# Shaping a minibinder for a response regulator receiver domain

The target was a response regulator receiver domain-containing protein from Pseudomonadota.

Target sequence: MGSGELTGVRVLLVEDECIVAMLGEDVLSEAGCRVTVAMRLSEALRAAEESDLDVAILDVNLGNETSYPVAELLEERKIPFIFATGYASAGLAGSYAEHPCVQKPYDPGQLLAAARAVIGT

Starting binder sequence: SRKRVIEAMKSHFTDEDWEIVLKEARELAKRDYSWEEIEKAAEELRELFKGTSPISADILQLILIYLIYFLRN

Structure prediction before any mutation:
């Protein structure tokens, strides 16, 4: 997959674990994306409301909270997104049970493929 | 950049432990590993490092996967 397919794509990456966020940001940036990272729910909500975004990748669990409020804002703005579920995931809750997701851990290729798939729909 | 990410990964380990991580990633990169092999390698490293470089097995899995990807690409 060439980097030109994602060049200029504005991505919100919501991930509370520093090394995971850095890995994701690096992978997406190398593919040409303009990445906004939010490691806390408040930062993610602000970005989802205020930033120009093409796609978002949402870690489901943000410490004691979930990213579902971010997903609700993205739906209101009609911004496509995927969830990244945890290593021992119990799956997505409620109305998001069948929403597209990628299971952690994922390699850089899986992350890029997921971003492309969401944008393509 | 890759260098920035590698420095961040390395900061979790002593120099000696980091060399062990690199050796394991190189061995895994030589073959078609299974998910189970990654999980096993990460748990063995977590146990080995618990007194020197404490780190969760989940983060070790990610580090191994990224290093293997880097070595192959």
């Amino acid at each position: 997959m060439g980097s030109g397919e994602l060049t200029g794509v504005r991505v919100l990456l919501v991930e509370d674990e520093c090394i995971v966020a850095m890995l994701g940001e690096d992978v997406l940036s190398e593919a040409g994306c303009r990445v906004t990272v939010a490691m806390r729910l408040s930062e993610a909500l602000r970005a989802a409301e205020e930033s120009d975004l093409d796609v978002a990748i949402l870690d489901v669990n943000l410490g004691n909270e979930t990213s579902y409020p971010v997903a609700e804002l993205l739906e209101e703005r009609k911004i496509p997104f995927i969830f990244a579920t945890g290593y021992a995931s119990a799956g997505l809750a409620g109305s998001y049970a069948e929403h597209p997701c990628v299971q952690k851990p994922y390699d850089p290729g899986q992350l890029l493929a997921a971003a492309r798939a969401v944008i393509g729909t | 950049s890759r260098k920035r990410v590698i420095e961040a990964m390395k900061s979790h380990f002593t120099d000696e432990d980091w060399e062990i991580v690199l050796k394991e990633a190189r061995e895994l990169a030589k073959r078609d590993y299974s998910w189970e092999e990654i999980e096993k390698a990460a748990e063995e490293l977590r146990e080995l490092f618990k007194g020197t470089s404490p780190i969760s097995a989940d983060i070790l899995q990610l580090i191994l996967i990224y290093l293997i990807y880097f070595l192959r690409n």

Every structure and binding outcome here was computed, and none was measured.

## Helix 1 and the helices beside it

The first variant, V5R, replaced a valine in binder helix 1 that rested against the target's Leu23 and Asp26. The prediction gave reason to expect weaker binding than with the starting design, which remained the running best. No reliable bound structure emerged, so it is only a guess that the long, charged arginine fitted poorly.

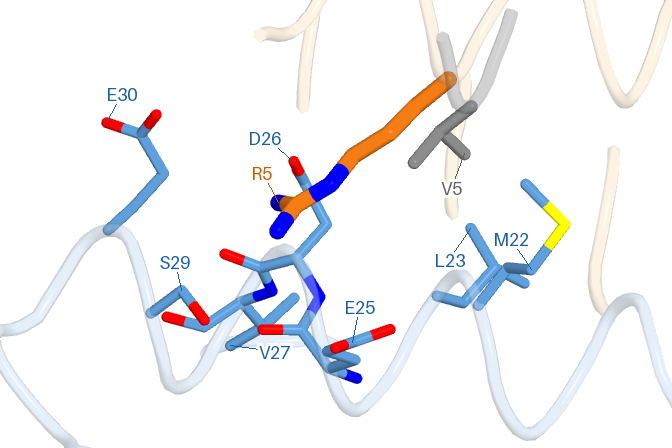
V5R laid onto the starting pose near target Met22, Leu23 and Asp26, with the old side chain gray, the new one orange and target residues blue. Only one of the repeated predictions is pictured each time, with dashes for its possible hydrogen bonds; a bond that most other predictions lack is treated as absent in the text.

W35R/F70R changed a helix 3 tryptophan that lay on the target's Pro105 and a helix 4 phenylalanine with no steady target contact. The predicted interface was better than that of the running best, and both mutations were carried forward. Binder Arg35 only grazed the target, while Arg70 formed salt bridges with target Asp26 and Glu30, and binder Arg2 gained one with Glu30. Matching this acidic patch with positive charge plausibly helped, though neither mutation was tested alone.

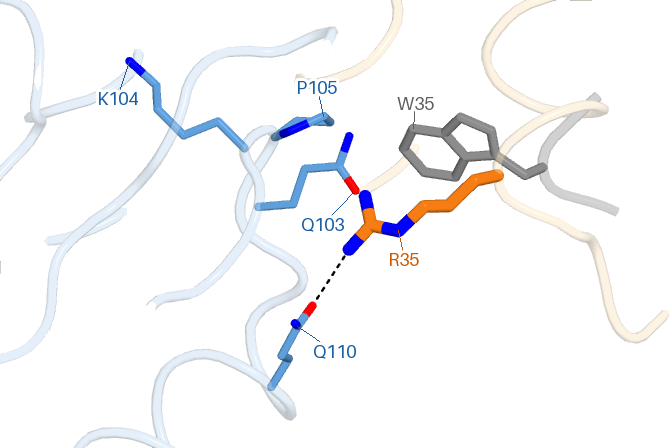
W35R beside target Gln103, Lys104, Pro105 and Gln110.

A8W enlarged a helix 1 alanine that touched the target's Met22. Given this mutation, the binder was predicted to bind worse than the running best. The tryptophan reached target Ile19 as well as Met22, but its bulk may have kept the helix from settling comfortably.

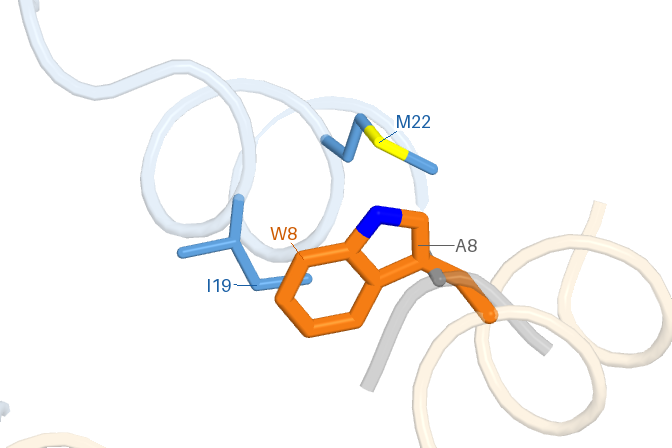
A8W with target Ile19 and Met22.

V5F/D58V replaced binder Val5, now against target Met22 and Asp26, and a helix 4 aspartate that touched target Tyr87. Modelled binding was impaired. The phenylalanine spread over target Ile19, Met22 and Leu23, the new valine found no steady partner, and binder Arg2 and Tyr66 lost their hydrogen bonds to target Asp26. The ring may have displaced its neighbours, although either mutation could be responsible.

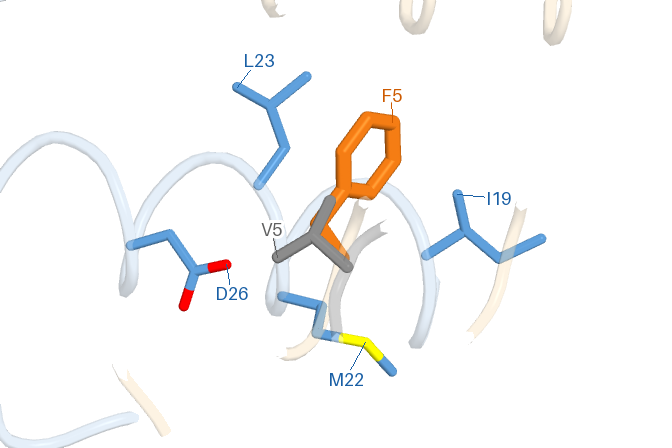
V5F among target Ile19, Met22, Leu23 and Asp26.

S1N/R4F altered the binder's first residue and a helix 1 arginine, which only brushed target Asp26 and Met22, respectively. The change hurt predicted binding. Both new residues made the same glancing contacts as before, leaving the loss unexplained.

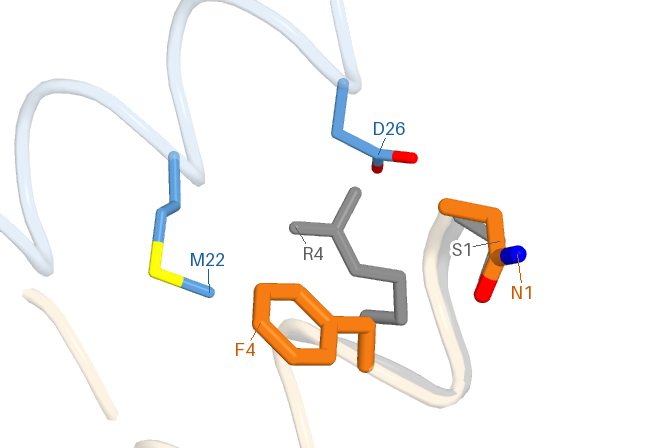
S1N and R4F near target Met22 and Asp26.

## Along helices 4 and 1

Y66R/Y69W exchanged two helix 4 tyrosines. Binder Tyr66 lay on target Leu23 and hydrogen-bonded to Asp26, while binder Tyr69 rested on target Pro108. The model gave reason to expect weaker binding. The arginine kept the Leu23 contact and formed a salt bridge with Asp26, and the tryptophan touched target Glu30 and Pro108. However, binder Arg2 lost its backbone hydrogen bond to Asp26 and binder Val5 left target Met22, so the cost may have fallen on helix 1.

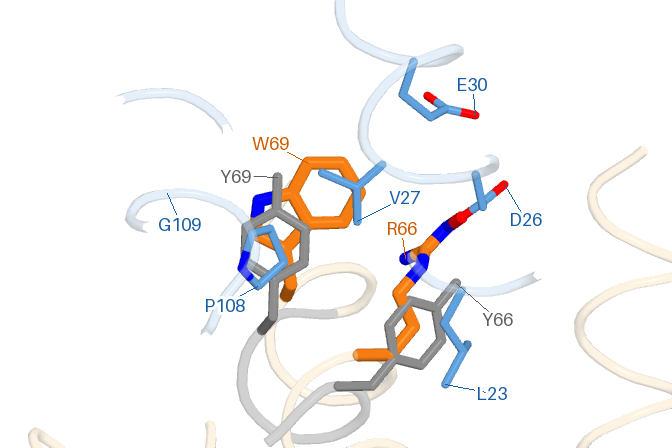
Y66R and Y69W with target Leu23, Asp26, Glu30 and Pro108.

A8I/D58K changed the binder alanine on target Met22 and the aspartate on target Tyr87. The predicted interface was far worse than that of the running best, and the binder could not be placed with confidence. Crowding at position 8 would agree with A8W, but the charge reversal at position 58 could also have mattered.

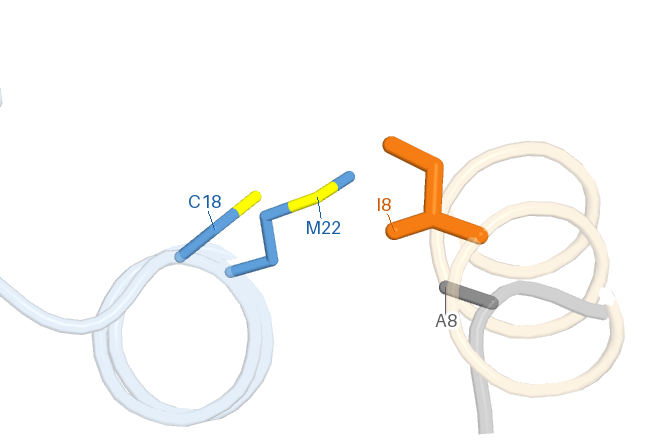
A8I near target Cys18 and Met22.

L62Y replaced a helix 4 leucine nestled among target Ile19, Val20, Leu23 and Pro105. With this mutation, the binder was predicted to bind far better, and the variant became the running best. The tyrosine gave up Ile19 but kept the other contacts and reached target Lys104 and Tyr106. Its broad ring probably filled the space between the target's helix and loop more fully than leucine had.

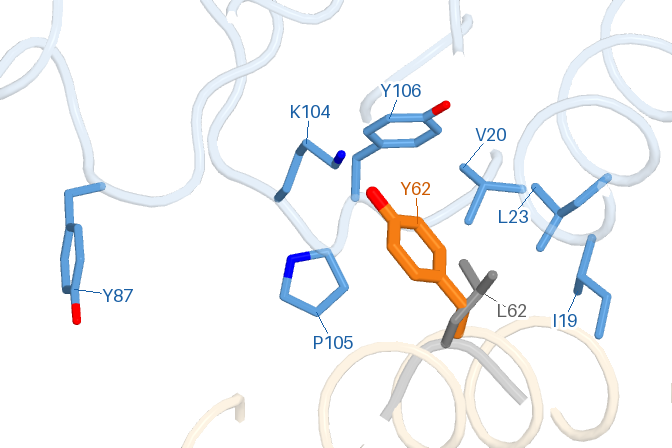
L62Y among target Ile19, Val20, Leu23, Lys104, Pro105 and Tyr106.

H12Y swapped a helix 1 histidine that leaned on target Ile19. Predicted binding was roughly preserved, and the mutation was not kept. The tyrosine leaned on the same residue, suggesting that either ring could provide this contact.

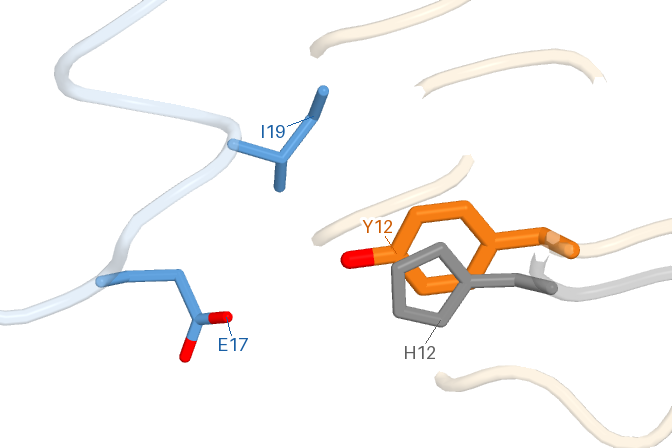
H12Y beside target Glu17 and Ile19.

V5I/Y62F enlarged binder Val5, on target Met22 and Asp26, and removed the hydroxyl from binder Tyr62, between the target's helix and loop. The change hurt modelled binding. The isoleucine kept valine's partners, while the phenylalanine traded target Leu23 for Tyr87. The hydroxyl may have helped position the ring, or the extra carbon at position 5 may have been unwelcome.

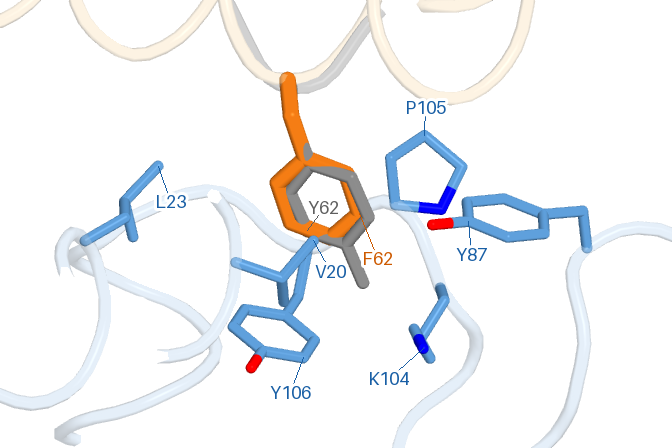
Y62F with target Val20, Leu23, Tyr87, Lys104, Pro105 and Tyr106.

D58E lengthened binder Asp58, which had lacked a steady target contact since L62Y. There was reason to expect about the same binding strength, and the aspartate stayed. The glutamate reached target Lys104 and formed a salt bridge. Such pairs often gain little over contact with water, which may be why this one brought no clear benefit.

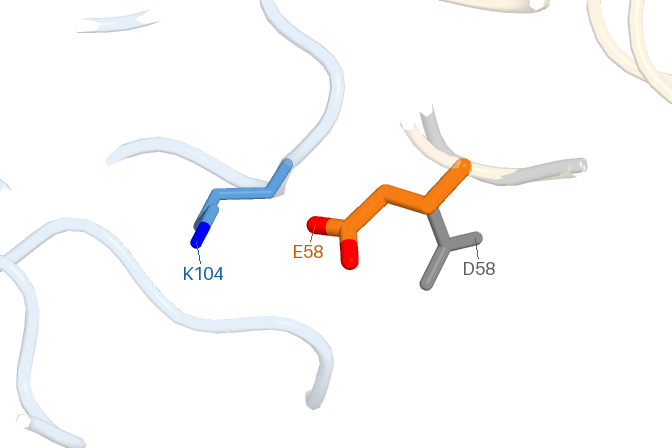
D58E with target Lys104.

I59G/Q61E altered two helix 4 residues: an isoleucine against target Glu17 and Ile19, and a glutamine on target Pro105. The computed interface was far worse than that of the running best. The glutamate still touched Pro105, but the glycine made no lasting contact. Glycine removes hydrophobic surface and tends to loosen helices, making it the likelier cause, though the added charge was not tested separately.

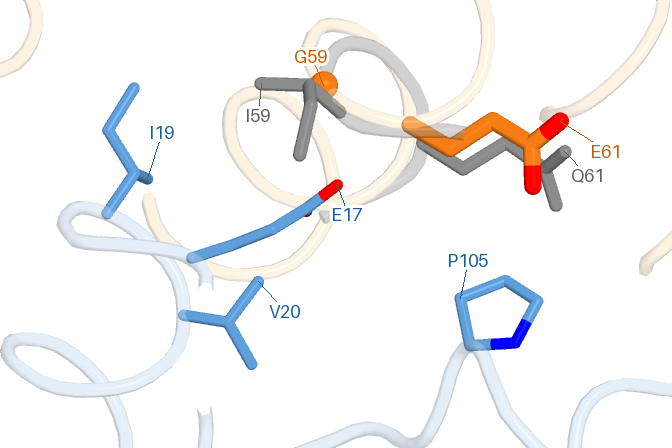
I59G and Q61E near target Glu17, Ile19, Val20 and Pro105.

## The target's acidic patch and Pro105 loop

Y66K/R70Y replaced binder Tyr66, on target Leu23 and Asp26, and binder Arg70, which bridged target Asp26 and Glu30. Given this pair, the binder was expected to bind far worse. The lysine touched Leu23 and paired with Asp26, while the new tyrosine offered only a hydrogen bond to Asp26. A positive charge at position 66 apparently could not make up for losing both the ring there and the salt bridges from position 70.

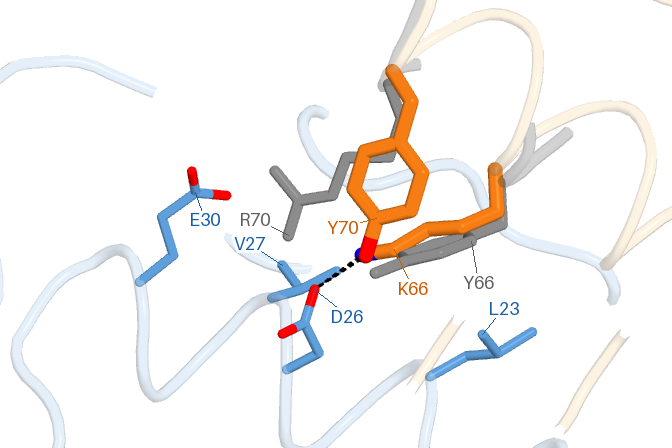
Y66K and R70Y with target Leu23, Asp26, Val27 and Glu30.

S1R/V5A changed binder Ser1, which skimmed target Asp26, and shortened binder Val5, on target Met22 and Asp26. Predicted binding was severely impaired. The arginine gained a salt bridge with target Glu25 and a hydrogen bond to Ser29, but the alanine hardly reached the target. New polar contacts at the flexible chain end may have been a poor trade for packing within the helix.

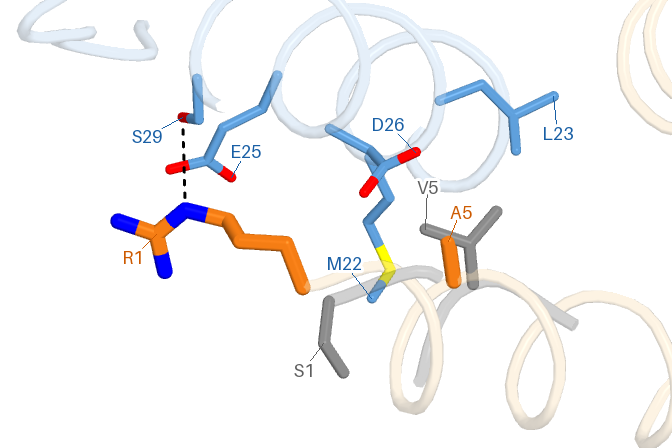
S1R and V5A near target Met22, Leu23, Glu25, Asp26 and Ser29.

I65F replaced a helix 4 isoleucine that sat on target Pro105 and Asp107. The change helped predicted binding and was carried into the running best. The phenylalanine kept both partners and added target Tyr106, although binder Tyr62 lost touch with target Leu23 and Lys104. Aromatic rings often pack well against proline, and this one probably covered the loop better than a branched side chain could.

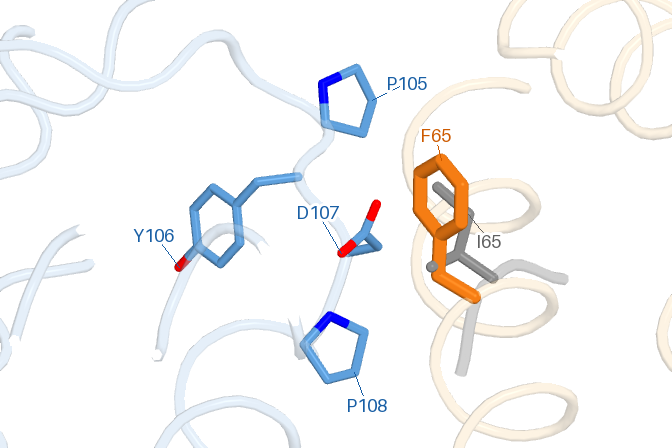
I65F beside target Pro105, Tyr106, Asp107 and Pro108.

V5R was then tried in this new background, where binder Val5 rested on target Asp26. The prediction gave reason to expect far weaker binding. The arginine touched target Met22 and formed a salt bridge with Asp26, but binder Met9 lost target Ile19 and binder Arg35 lost target Gln103. Accommodating the long side chain may have shifted the binder enough to outweigh the favorable charge.

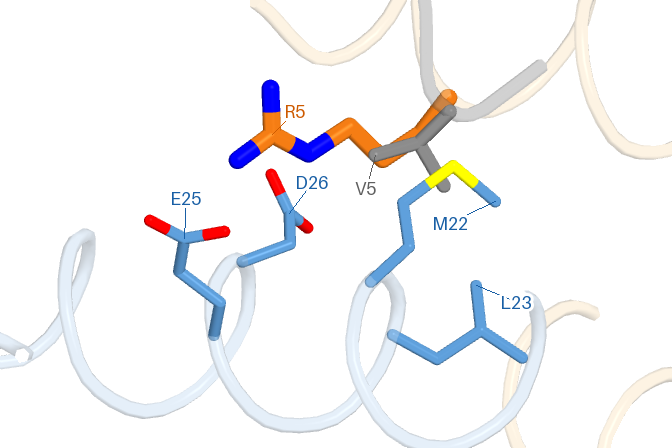
V5R among target Met22, Leu23, Glu25 and Asp26.

R2M/Y69W changed the helix 1 arginine that paired with target Asp26 and Glu30, and the binder tyrosine on target Pro108. The predicted interface was about equal to that of the running best, and neither mutation was kept. The methionine made a backbone hydrogen bond to Asp26, while the tryptophan covered target Val27, Glu30 and Pro108. Added packing may have offset the lost salt bridges, or both effects may have been small.

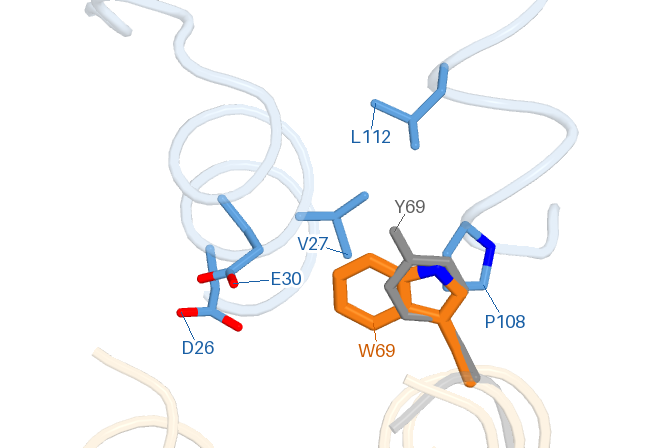
Y69W near target Val27, Glu30, Pro108 and Leu112.

Y66H replaced binder Tyr66, which now lay across target Leu23, Asp26 and Val27 and hydrogen-bonded to Asp26. With histidine there, the binder was predicted to bind much as before, and the tyrosine stayed. The smaller ring lost Val27 but kept the other contacts, including the hydrogen bond, suggesting that a polar aromatic side chain suits this site.

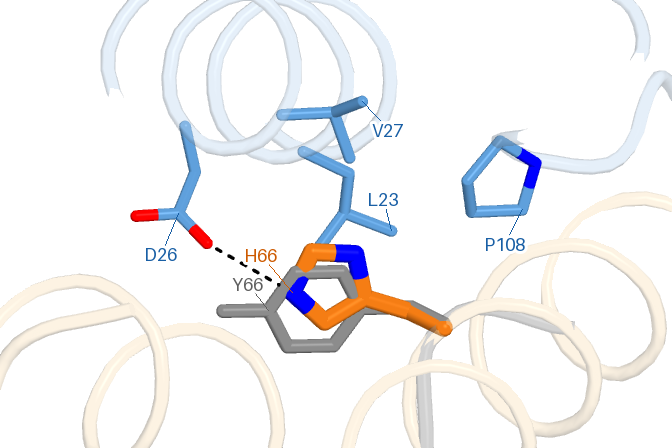
Y66H with target Leu23, Asp26, Val27 and Pro108.

V5W put tryptophan in place of the binder valine on target Asp26. Modelled binding was greatly impaired. The tryptophan touched target Met22 and Asp26, and binder Met9 came away from target Ile19. That contact had also vanished with Y66H at no clear cost, so excess bulk at position 5 seems the more plausible explanation.

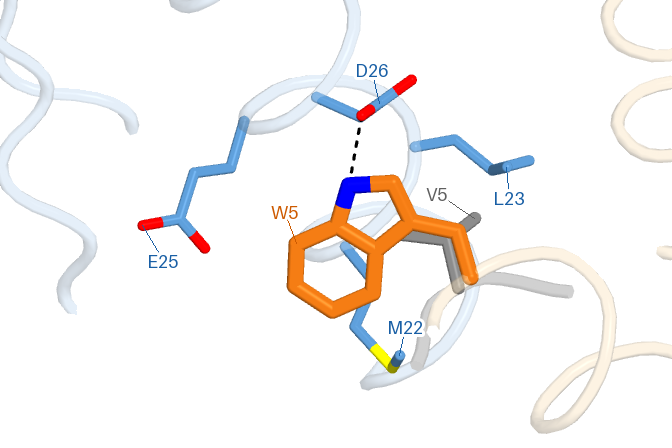
V5W among target Met22, Leu23, Glu25 and Asp26.

## The whole interface

The best design overall carried W35R/L62Y/I65F/F70R. It was predicted to bind far better than the start, with a confidently modelled interface.

Final binder sequence: SRKRVIEAMKSHFTDEDWEIVLKEARELAKRDYSREEIEKAAEELRELFKGTSPISADILQYILFYLIYRLRN

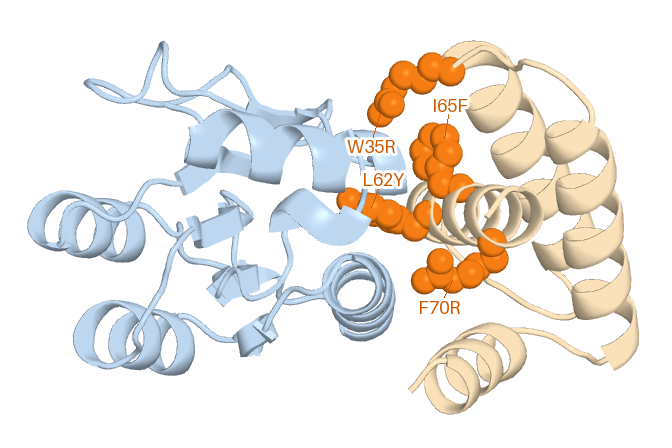
The final complex, with the target pale blue, the binder pale orange and the side chains that differ from the start as orange spheres.

The predictions favored aromatic side chains on binder helix 4 against the target's Pro105 loop. Tyr62 and Phe65 had the clearest support, since each helped as a single mutation. Nearby, the preferred designs kept hydrophobic Ile59 against target Glu17 and Ile19, and a hydrogen-bonding ring, tyrosine or histidine, at binder position 66 facing target Asp26.

At the target's Asp26 and Glu30, the predictions favored positive charge from binder Arg70, though its benefit was never separated from that of Arg35, which ended up hydrogen-bonded to target Tyr87 and the Pro105 backbone. Binder Arg2 was replaceable, at least alongside Y69W.

On binder helix 1, the predictions favored compact side chains, valine at position 5 and alanine at 8. They argued against bulk at either site and arginine at 5, and, from paired mutations only, against alanine at 5, glycine at 59 and long cationic side chains at 66. An extra salt bridge did not by itself ensure better predicted binding, especially when existing packing was lost with it.